Antibody Fv substitutions against a Planctomycetota acylphosphatase

The target is an acylphosphatase from Planctomycetota: MGESVFHPFATRQAQPYAGSDMERRQVTFQGSVQGVGFRATARTIARGHPVTGWVRNQPDRSVLLEVQGEKSAVDAYLADLRTEMGRLVRAEHAIPSRIDPDEAGFEIRY

The starting Fv, numbered sequentially along each chain: VH: QVQLQQSGPELVRPGASVKMSCKASGYTFTAYYMHWVKQRPGQALEWIGMINPYNGEETLNQKFRGKATLNVDKSSNTAYMQLSSLTSEDSAVYYCARLDFYSFYWGQGTTLTVSS VL: DIQMTQSPASLSASVGETVTITCRASENIDVIVTWYQQKQGKSPQLLVYNTDKLGEGVPSRFSGSGSGTQFSLKINSLQPEDFGGYFCQHDTGLTWTFGGGTKLEVK

In silico complex, binder last:
Amino acid sequence: MGESVFHPFATRQAQPYAGSDMERRQVTFQGSVQGVGFRATARTIARGHPVTGWVRNQPDRSVLLEVQGEKSAVDAYLADLRTEMGRLVRAEHAIPSRIDPDEAGFEIRY
Amino acid sequence: QVQLQQSGPELVRPGASVKMSCKASGYTFTAYYMHWVKQRPGQALEWIGMINPYNGEETLNQKFRGKATLNVDKSSNTAYMQLSSLTSEDSAVYYCARLDFYSFYWGQGTTLTVSS
Amino acid sequence: DIQMTQSPASLSASVGETVTITCRASENIDVIVTWYQQKQGKSPQLLVYNTDKLGEGVPSRFSGSGSGTQFSLKINSLQPEDFGGYFCQHDTGLTWTFGGGTKLEVK
Repeated sequence: MGESVFHPFATRQAQPYAGSDMERRQVTFQGSVQGVGFRATARTIARGHPVTGWVRNQPDRSVLLEVQGEKSAVDAYLADLRTEMGRLVRAEHAIPSRIDPDEAGFEIRY
Repeated sequence: QVQLQQSGPELVRPGASVKMSCKASGYTFTAYYMHWVKQRPGQALEWIGMINPYNGEETLNQKFRGKATLNVDKSSNTAYMQLSSLTSEDSAVYYCARLDFYSFYWGQGTTLTVSS
Repeated sequence: DIQMTQSPASLSASVGETVTITCRASENIDVIVTWYQQKQGKSPQLLVYNTDKLGEGVPSRFSGSGSGTQFSLKINSLQPEDFGGYFCQHDTGLTWTFGGGTKLEVK
């Protein structure tokens, strides 16, 4: 994998984002969301959007996701995820979270 | 519906630079990376890089550092790629593309011919 | 860097035959593969995504399969419109890699 050597966001991301229009959302998905490819789909969709974050299964069978980026990118990312996985989601709850200016990529956490 | 409309064919001399464009419509331009891909006649596709259209931050394939420069104009939903120090190896079709889950939506391509 | 090897580079076949094109990764990775058809002078067109899912409107004679390091596109009962170029796409982290392509020609 050459991807680990090639982290252009790390060079740029070592500096804070320009301006103050970046946001981060923590989103909890409840429903039939574990064991169905939800986390893999969330990561795959993230690669098309200028966002960073992570997604994780929770012990209560929900999925926890954090995503950050410019508002239109975060909105579009979540809209695409709902298009692909929304039929399996009973409830979605989002709250603001603190920006991580050094974050690169979008990861599955375990 | 997503559309990516690329600028017309270019015929240029070795050593020159060229700038080509990709106008996007049917989606929120700043919400998706814009990708650029090279294809020489009869050869495989090569990923050149991508740009964040909101802040202009580019990510380039190492092979194209110093060759390609990516830019955007948010007000016109247009992405640009400049190629410098052109040689005959730069003669190719160049695509802009936007990733849709697992696959790209592709522009129609811009043919570049570098000829003395 | 992960190298992707597509084979064969060219293939001659007759209408009605079944052909298989492969892409192989140099390392065992959990890869999602996308397959495209590309006609001369045209942009690539989606055939298979997520390794084995058909794109919208793609005939069922196309199928994708594979895991680990080996992935295949199979075309059952070739039709005249199936001749042309084929290639795979792999994600390799923050970059994208394409297979070298297969030119499918009428025998």

All structures and binding effects described here are computed, not measured.

1. Heavy-chain L99I (CDR-H3) with light-chain T92D (CDR-L3) is predicted to bind much more weakly than the starting design, which is the first baseline. L99 rests against target R47 and G48 at the end of a helix, whereas I99 only grazes G48. Light-chain position 92 brushes R47 either way. The pose shifts, heavy-chain Y32 loses its hydrogen bond to target D80, and heavy-chain D100 approaches that same acid. Isoleucine's branch near the backbone may fit poorly here, although neither substitution is isolated.

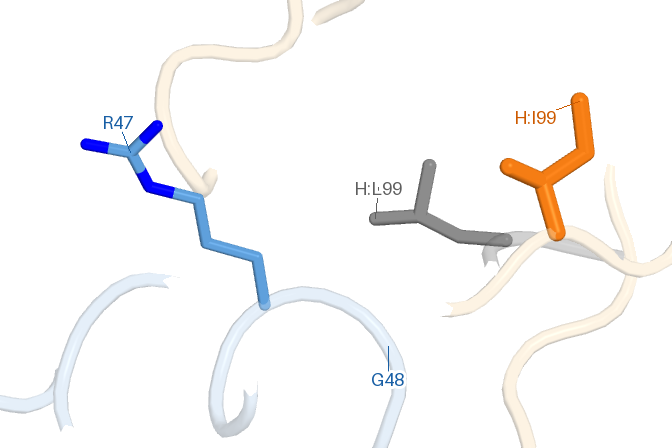
Heavy-chain L99I beside target R47 and G48, with the old side chain in gray, the new one in orange and target residues in blue. In every panel, a dashed line is a polar contact in that particular model; the text counts only contacts that most of the models share.

2. Light-chain D91S in CDR-L3 is computed to be unfavorable. D91 lies along target R47 and forms a salt bridge with it, while serine offers only a backbone hydrogen bond. As the pose adjusts, heavy-chain L99 also loses contact with R47. The cost probably comes from removing a charge partner and loosening the packing around this arginine.

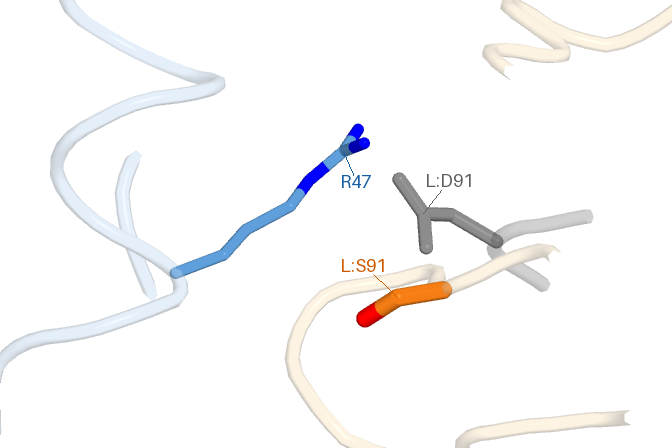
Light-chain D91S with target R47.

3. The CDR-H1 pair heavy-chain Y32L and Y33H is predicted to bind much more weakly. In the baseline, Y32 touches target H49 and A76 and hydrogen-bonds to D80. Y33 covers target H49 and P50 and makes a backbone-to-backbone hydrogen bond with G48. The variant cannot be placed reliably, so its contacts are unknown, but leucine has no hydroxyl for D80 and histidine offers a smaller ring.

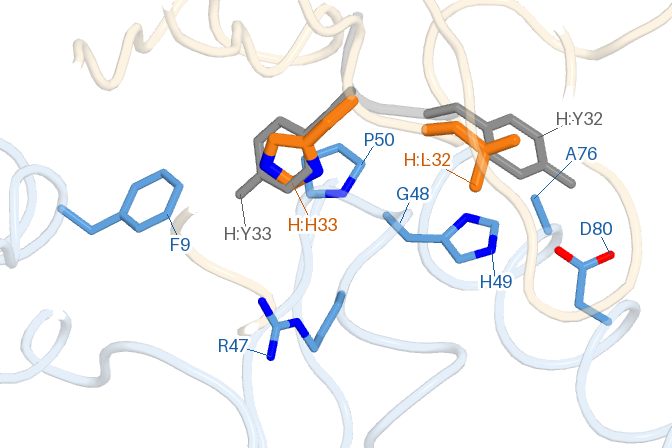
Heavy-chain Y32L and Y33H laid onto the baseline pose, near target G48, H49, P50, A76 and D80.

4. Combining heavy-chain N52Y (CDR-H2) and F101Y (CDR-H3) is computed to be strongly unfavorable. N52 sits against target P50, and F101 contacts I45, D80 and E84, spanning two target helices. No dependable binding mode emerges. Both substitutions add bulk at occupied sites, so crowding at either is plausible.

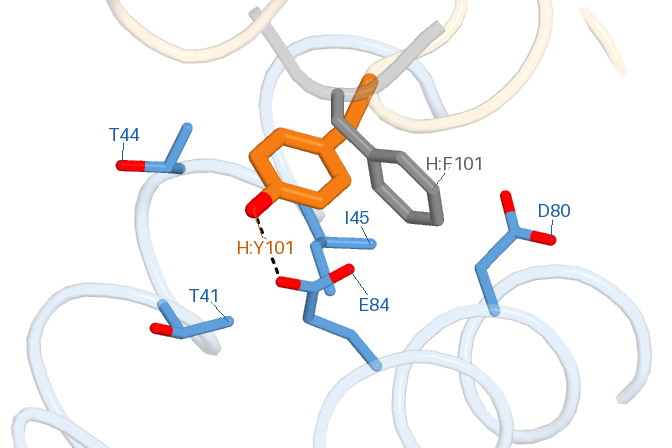
Heavy-chain F101Y among target T41, T44, I45, D80 and E84.

5. With heavy-chain T59V (CDR-H2) and light-chain D91Y, the Fv is predicted to bind far more weakly. T59 has no persistent target contact, whereas D91 pairs with target R47. The variant's placement is uncertain. Since D91S alone is also unfavorable, loss of the acid is the likelier cause, perhaps compounded by tyrosine's size.

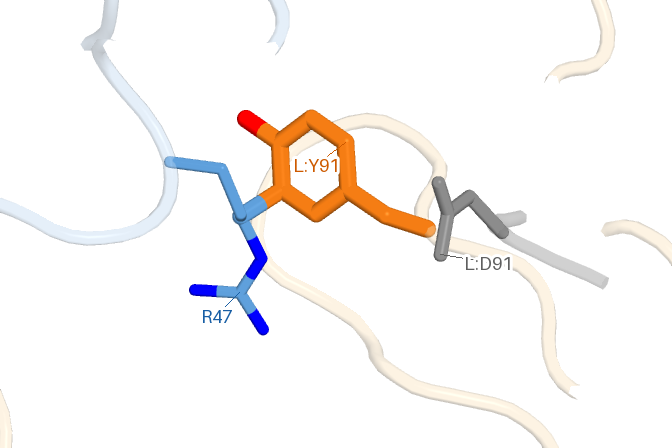
Light-chain D91Y with target R47.

6. Heavy-chain Y33G together with Y54S (CDR-H2) is computed to be highly unfavorable. These substitutions remove the ring covering target H49 and P50 and the ring that touches D21 and E70 while hydrogen-bonding to D21. The model finds no convincing pose, possibly because such small residues leave these target loops with little to rest against.

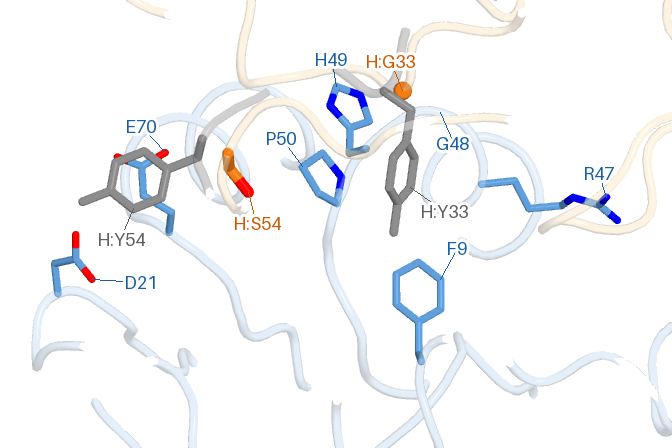
Heavy-chain Y33G and Y54S laid onto the baseline pose, near target D21, H49, P50 and E70.

7. Heavy-chain F101D alone is predicted to bind much more weakly. It replaces a hydrophobic ring next to target I45 with a carboxylate at a site flanked by D80 and E84. No reliable complex is available to inspect, but lost nonpolar contact and charge repulsion are both reasonable explanations.

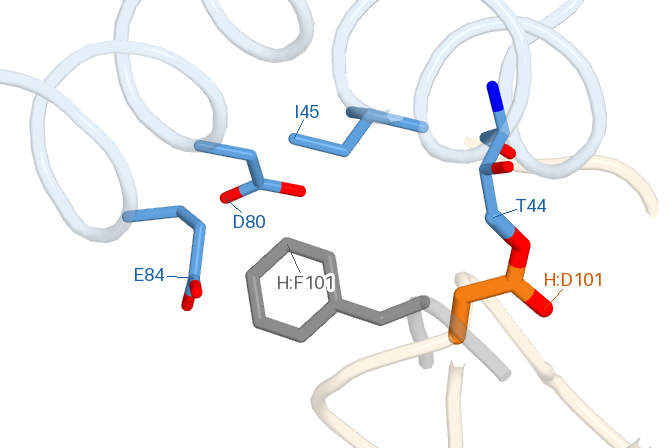
Heavy-chain F101D beside target T44, I45, D80 and E84.

8. Pairing heavy-chain T30E (CDR-H1) with Y54H is computed to be very unfavorable. T30 hydrogen-bonds to target S72, whereas E30 loses that bond and sits near the like-charged E70. H54 still touches target E70 but gives up tyrosine's contact and hydrogen bond with D21. The pose also moves. Repulsion and the missing hydrogen bonds may each contribute.

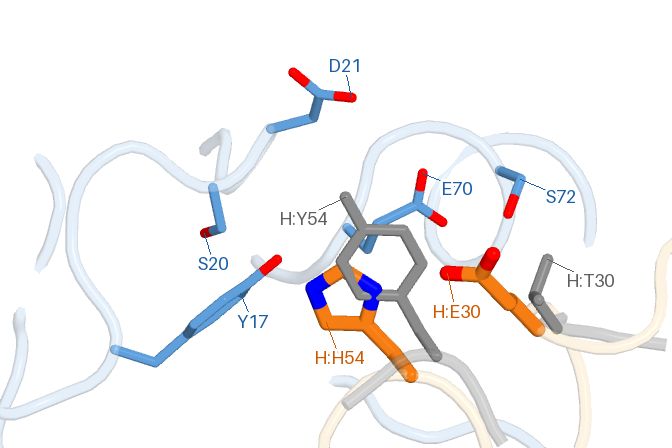
Heavy-chain T30E and Y54H near target D21, E70 and S72.

9. A variant carrying heavy-chain Y33S and light-chain L94V (CDR-L3) is predicted to bind far more weakly. L94 only skims target R47, while Y33 lies across H49 and P50. The resulting pose is too uncertain to interpret. Histidine, glycine and serine at heavy-chain 33 all accompany large predicted losses, suggesting that the tyrosine matters, though each comes with another substitution.

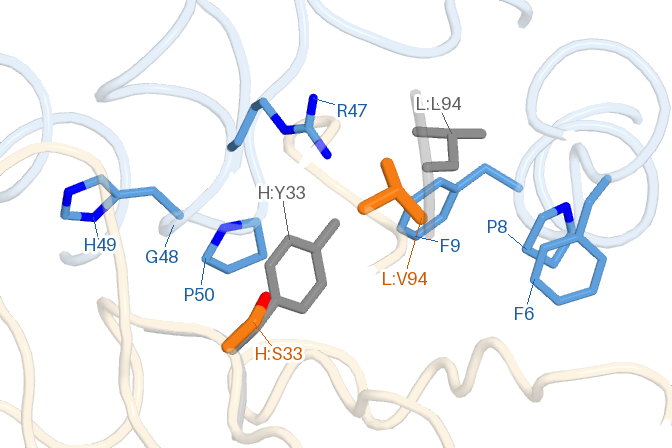
Heavy-chain Y33S and light-chain L94V laid onto the baseline pose, near target R47, G48, H49 and P50.

10. Heavy-chain F101L with light-chain T92D is computed to be favorable, and the pair becomes the baseline. In a shifted pose, L101 keeps contact with target I45 and E84, leaves D80 and reaches T44. A smaller, flexible hydrophobe may fit between the helices better than a ring. Light-chain D92 makes no lasting target contact, which points toward F101L without isolating it. The presence of T92D here also makes heavy-chain L99I the stronger suspect in variant 1.

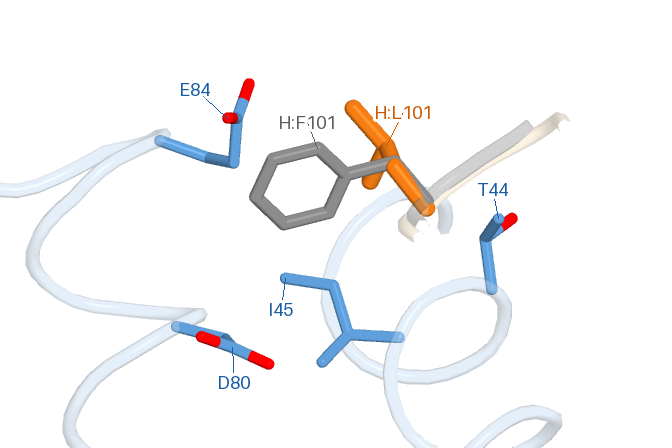
Heavy-chain F101L among target T44, I45, D80 and E84.

11. Adding heavy-chain D100Q in CDR-H3 gives a variant predicted to bind more tightly, so it is carried forward. D100 has no stable target contact, and Q100 only just reaches target D80. The pose changes, and light-chain W96 loses contact with target R47. These contacts explain little, but removing a negative charge near D80 plausibly relieves repulsion.

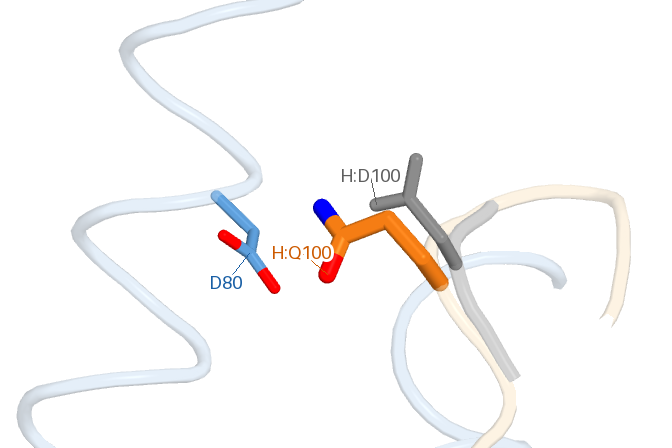
Heavy-chain D100Q near target D80.

12. Heavy-chain Y102R (CDR-H3) plus light-chain I32S (CDR-L1) is computed to be favorable, and both join the baseline. Y102 leans on target T44, whereas R102 lies against E84 and forms a salt bridge with it. Light-chain I32 grazes T44, while S32 hydrogen-bonds to both T44 and R47. As the Fv resettles, heavy-chain Q100 contacts target I45 and hydrogen-bonds to its backbone and to H49. Heavy-chain L99 leaves target R47 and G48, and light-chain D91 loses its salt bridge. The new polar contacts appear to outweigh those losses, but the credit cannot be divided between the substitutions.

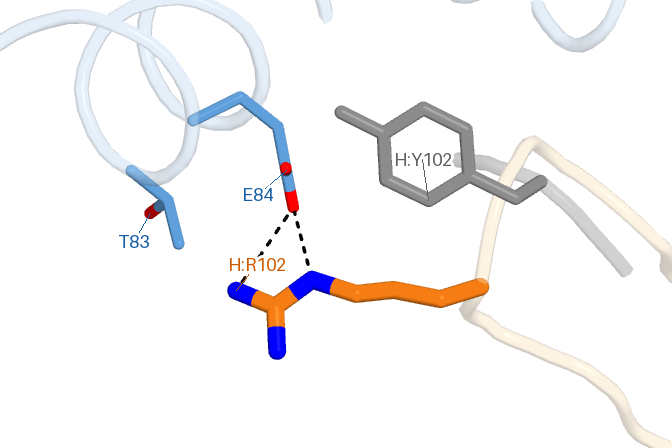
Heavy-chain Y102R beside target T83 and E84, with the old binder laid onto the new pose.

13. With heavy-chain N52V and Y54K, the Fv is predicted to bind much more weakly. V52 retains the contact with target P50. K54 touches target Y17 and E70 and exchanges tyrosine's hydrogen bond to D21 for a salt bridge. However, the pose shifts, separating heavy-chain Q100 from target I45 and reducing heavy-chain Y32's contact with D80. An added charge pair apparently cannot make up for this disturbance, whichever substitution causes it.

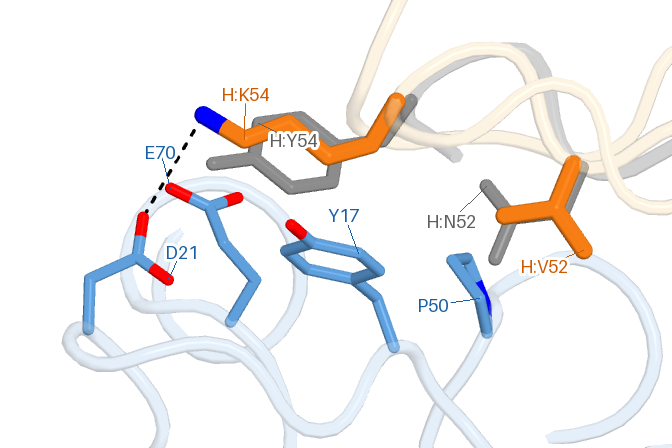
Heavy-chain N52V and Y54K with target Y17, D21, P50 and E70.

14. Heavy-chain T28S (CDR-H1) with T59R is computed to be roughly neutral, and the baseline stays. Either residue at position 28 only brushes target S72, and neither at position 59 engages the target consistently. Their peripheral location probably explains the tolerance.

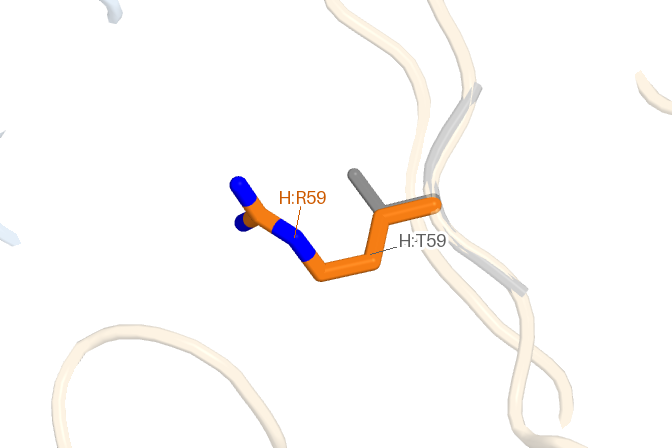
Heavy-chain T59R, with the old binder laid onto the new pose and no target residue close enough to draw.

15. Heavy-chain A31L (CDR-H1) and light-chain D30Y (CDR-L1) together are computed to be unfavorable. L31 keeps the backbone hydrogen bond to target H49 and adds contact with S72. Light-chain D30 forms salt bridges with target R43 and R47, whereas Y30 finds no steady partner. In the altered pose, heavy-chain Y33 and M50 reach R47, but heavy-chain T30 and Y32 lose their hydrogen bonds to target S72 and D80. Either the missing acid or displacement by the larger leucine could be responsible.

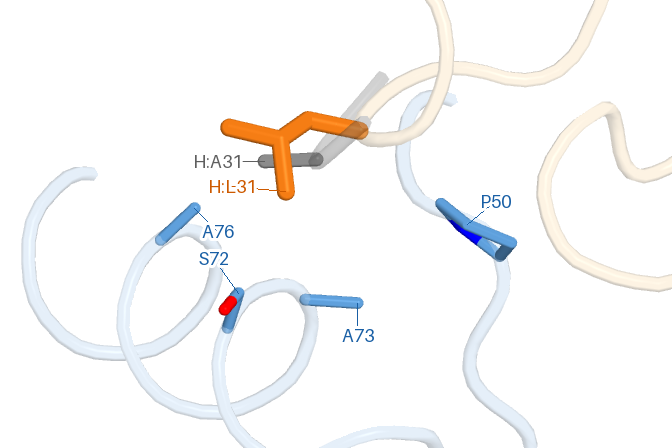
Heavy-chain A31L near target P50, S72, A73 and A76.

16. Light-chain N50S (CDR-L2) with D92S is predicted to bind about as tightly as the baseline, and is not carried forward. S50 loses a glancing contact with target T44, and position 92 skims R47 before and after. With a shift in pose, light-chain D91 regains its salt bridge to R47 while light-chain D30 loses its own, and light-chain S32 loses its hydrogen bonds to T44 and R47. The exchange may roughly balance, suggesting that R47 can be satisfied in more than one way.

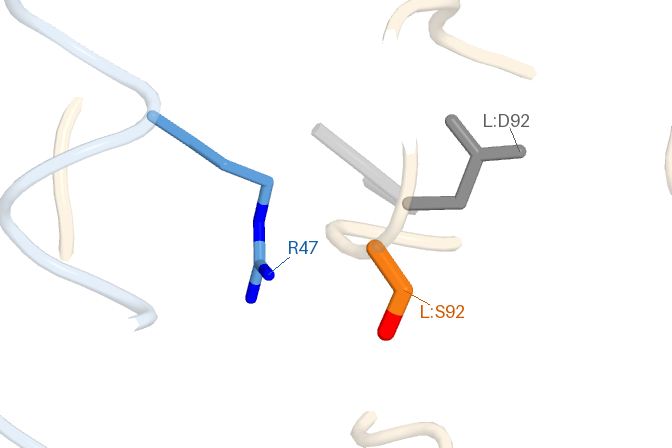
Light-chain D92S near target R47.

The best design is variant 12, which carries heavy-chain D100Q, F101L and Y102R with light-chain I32S and T92D. It has a confidently modelled interface and is predicted to bind much more tightly than the starting Fv.

Its sequence is: VH: QVQLQQSGPELVRPGASVKMSCKASGYTFTAYYMHWVKQRPGQALEWIGMINPYNGEETLNQKFRGKATLNVDKSSNTAYMQLSSLTSEDSAVYYCARLQLRSFYWGQGTTLTVSS VL: DIQMTQSPASLSASVGETVTITCRASENIDVSVTWYQQKQGKSPQLLVYNTDKLGEGVPSRFSGSGSGTQFSLKINSLQPEDFGGYFCQHDDGLTWTFGGGTKLEVK

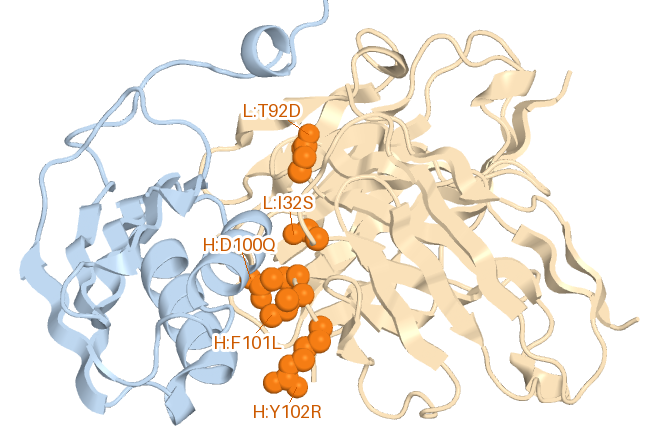
The final complex, with the target in pale blue, the binder in pale orange and side chains that differ from the start as orange spheres.

Against this target, the predictions favor a CDR-H3 that complements the acidic helix bearing D80 and E84. That means a neutral hydrogen-bonding residue at heavy-chain 100, a medium-sized hydrophobe at 101 against target T44 and I45, and a positive charge at 102 for E84. On the basic side, they favor acids at light-chain 30 and 91, near target R43 and R47, and a small polar residue at light-chain 32.

The predictions also favor keeping heavy-chain Y32, Y33 and Y54 against target D80, H49/P50 and D21/E70, along with T30 for S72 and the compact N52 beside P50. Most of this evidence comes from paired substitutions. Heavy-chain 28 and 59 and light-chain 50 and 92 appear more tolerant. Avoid acids facing target E70, D80 or E84, treat heavy-chain L99I with caution, and be wary of any new contact that pulls the Fv away from its existing hydrogen bonds.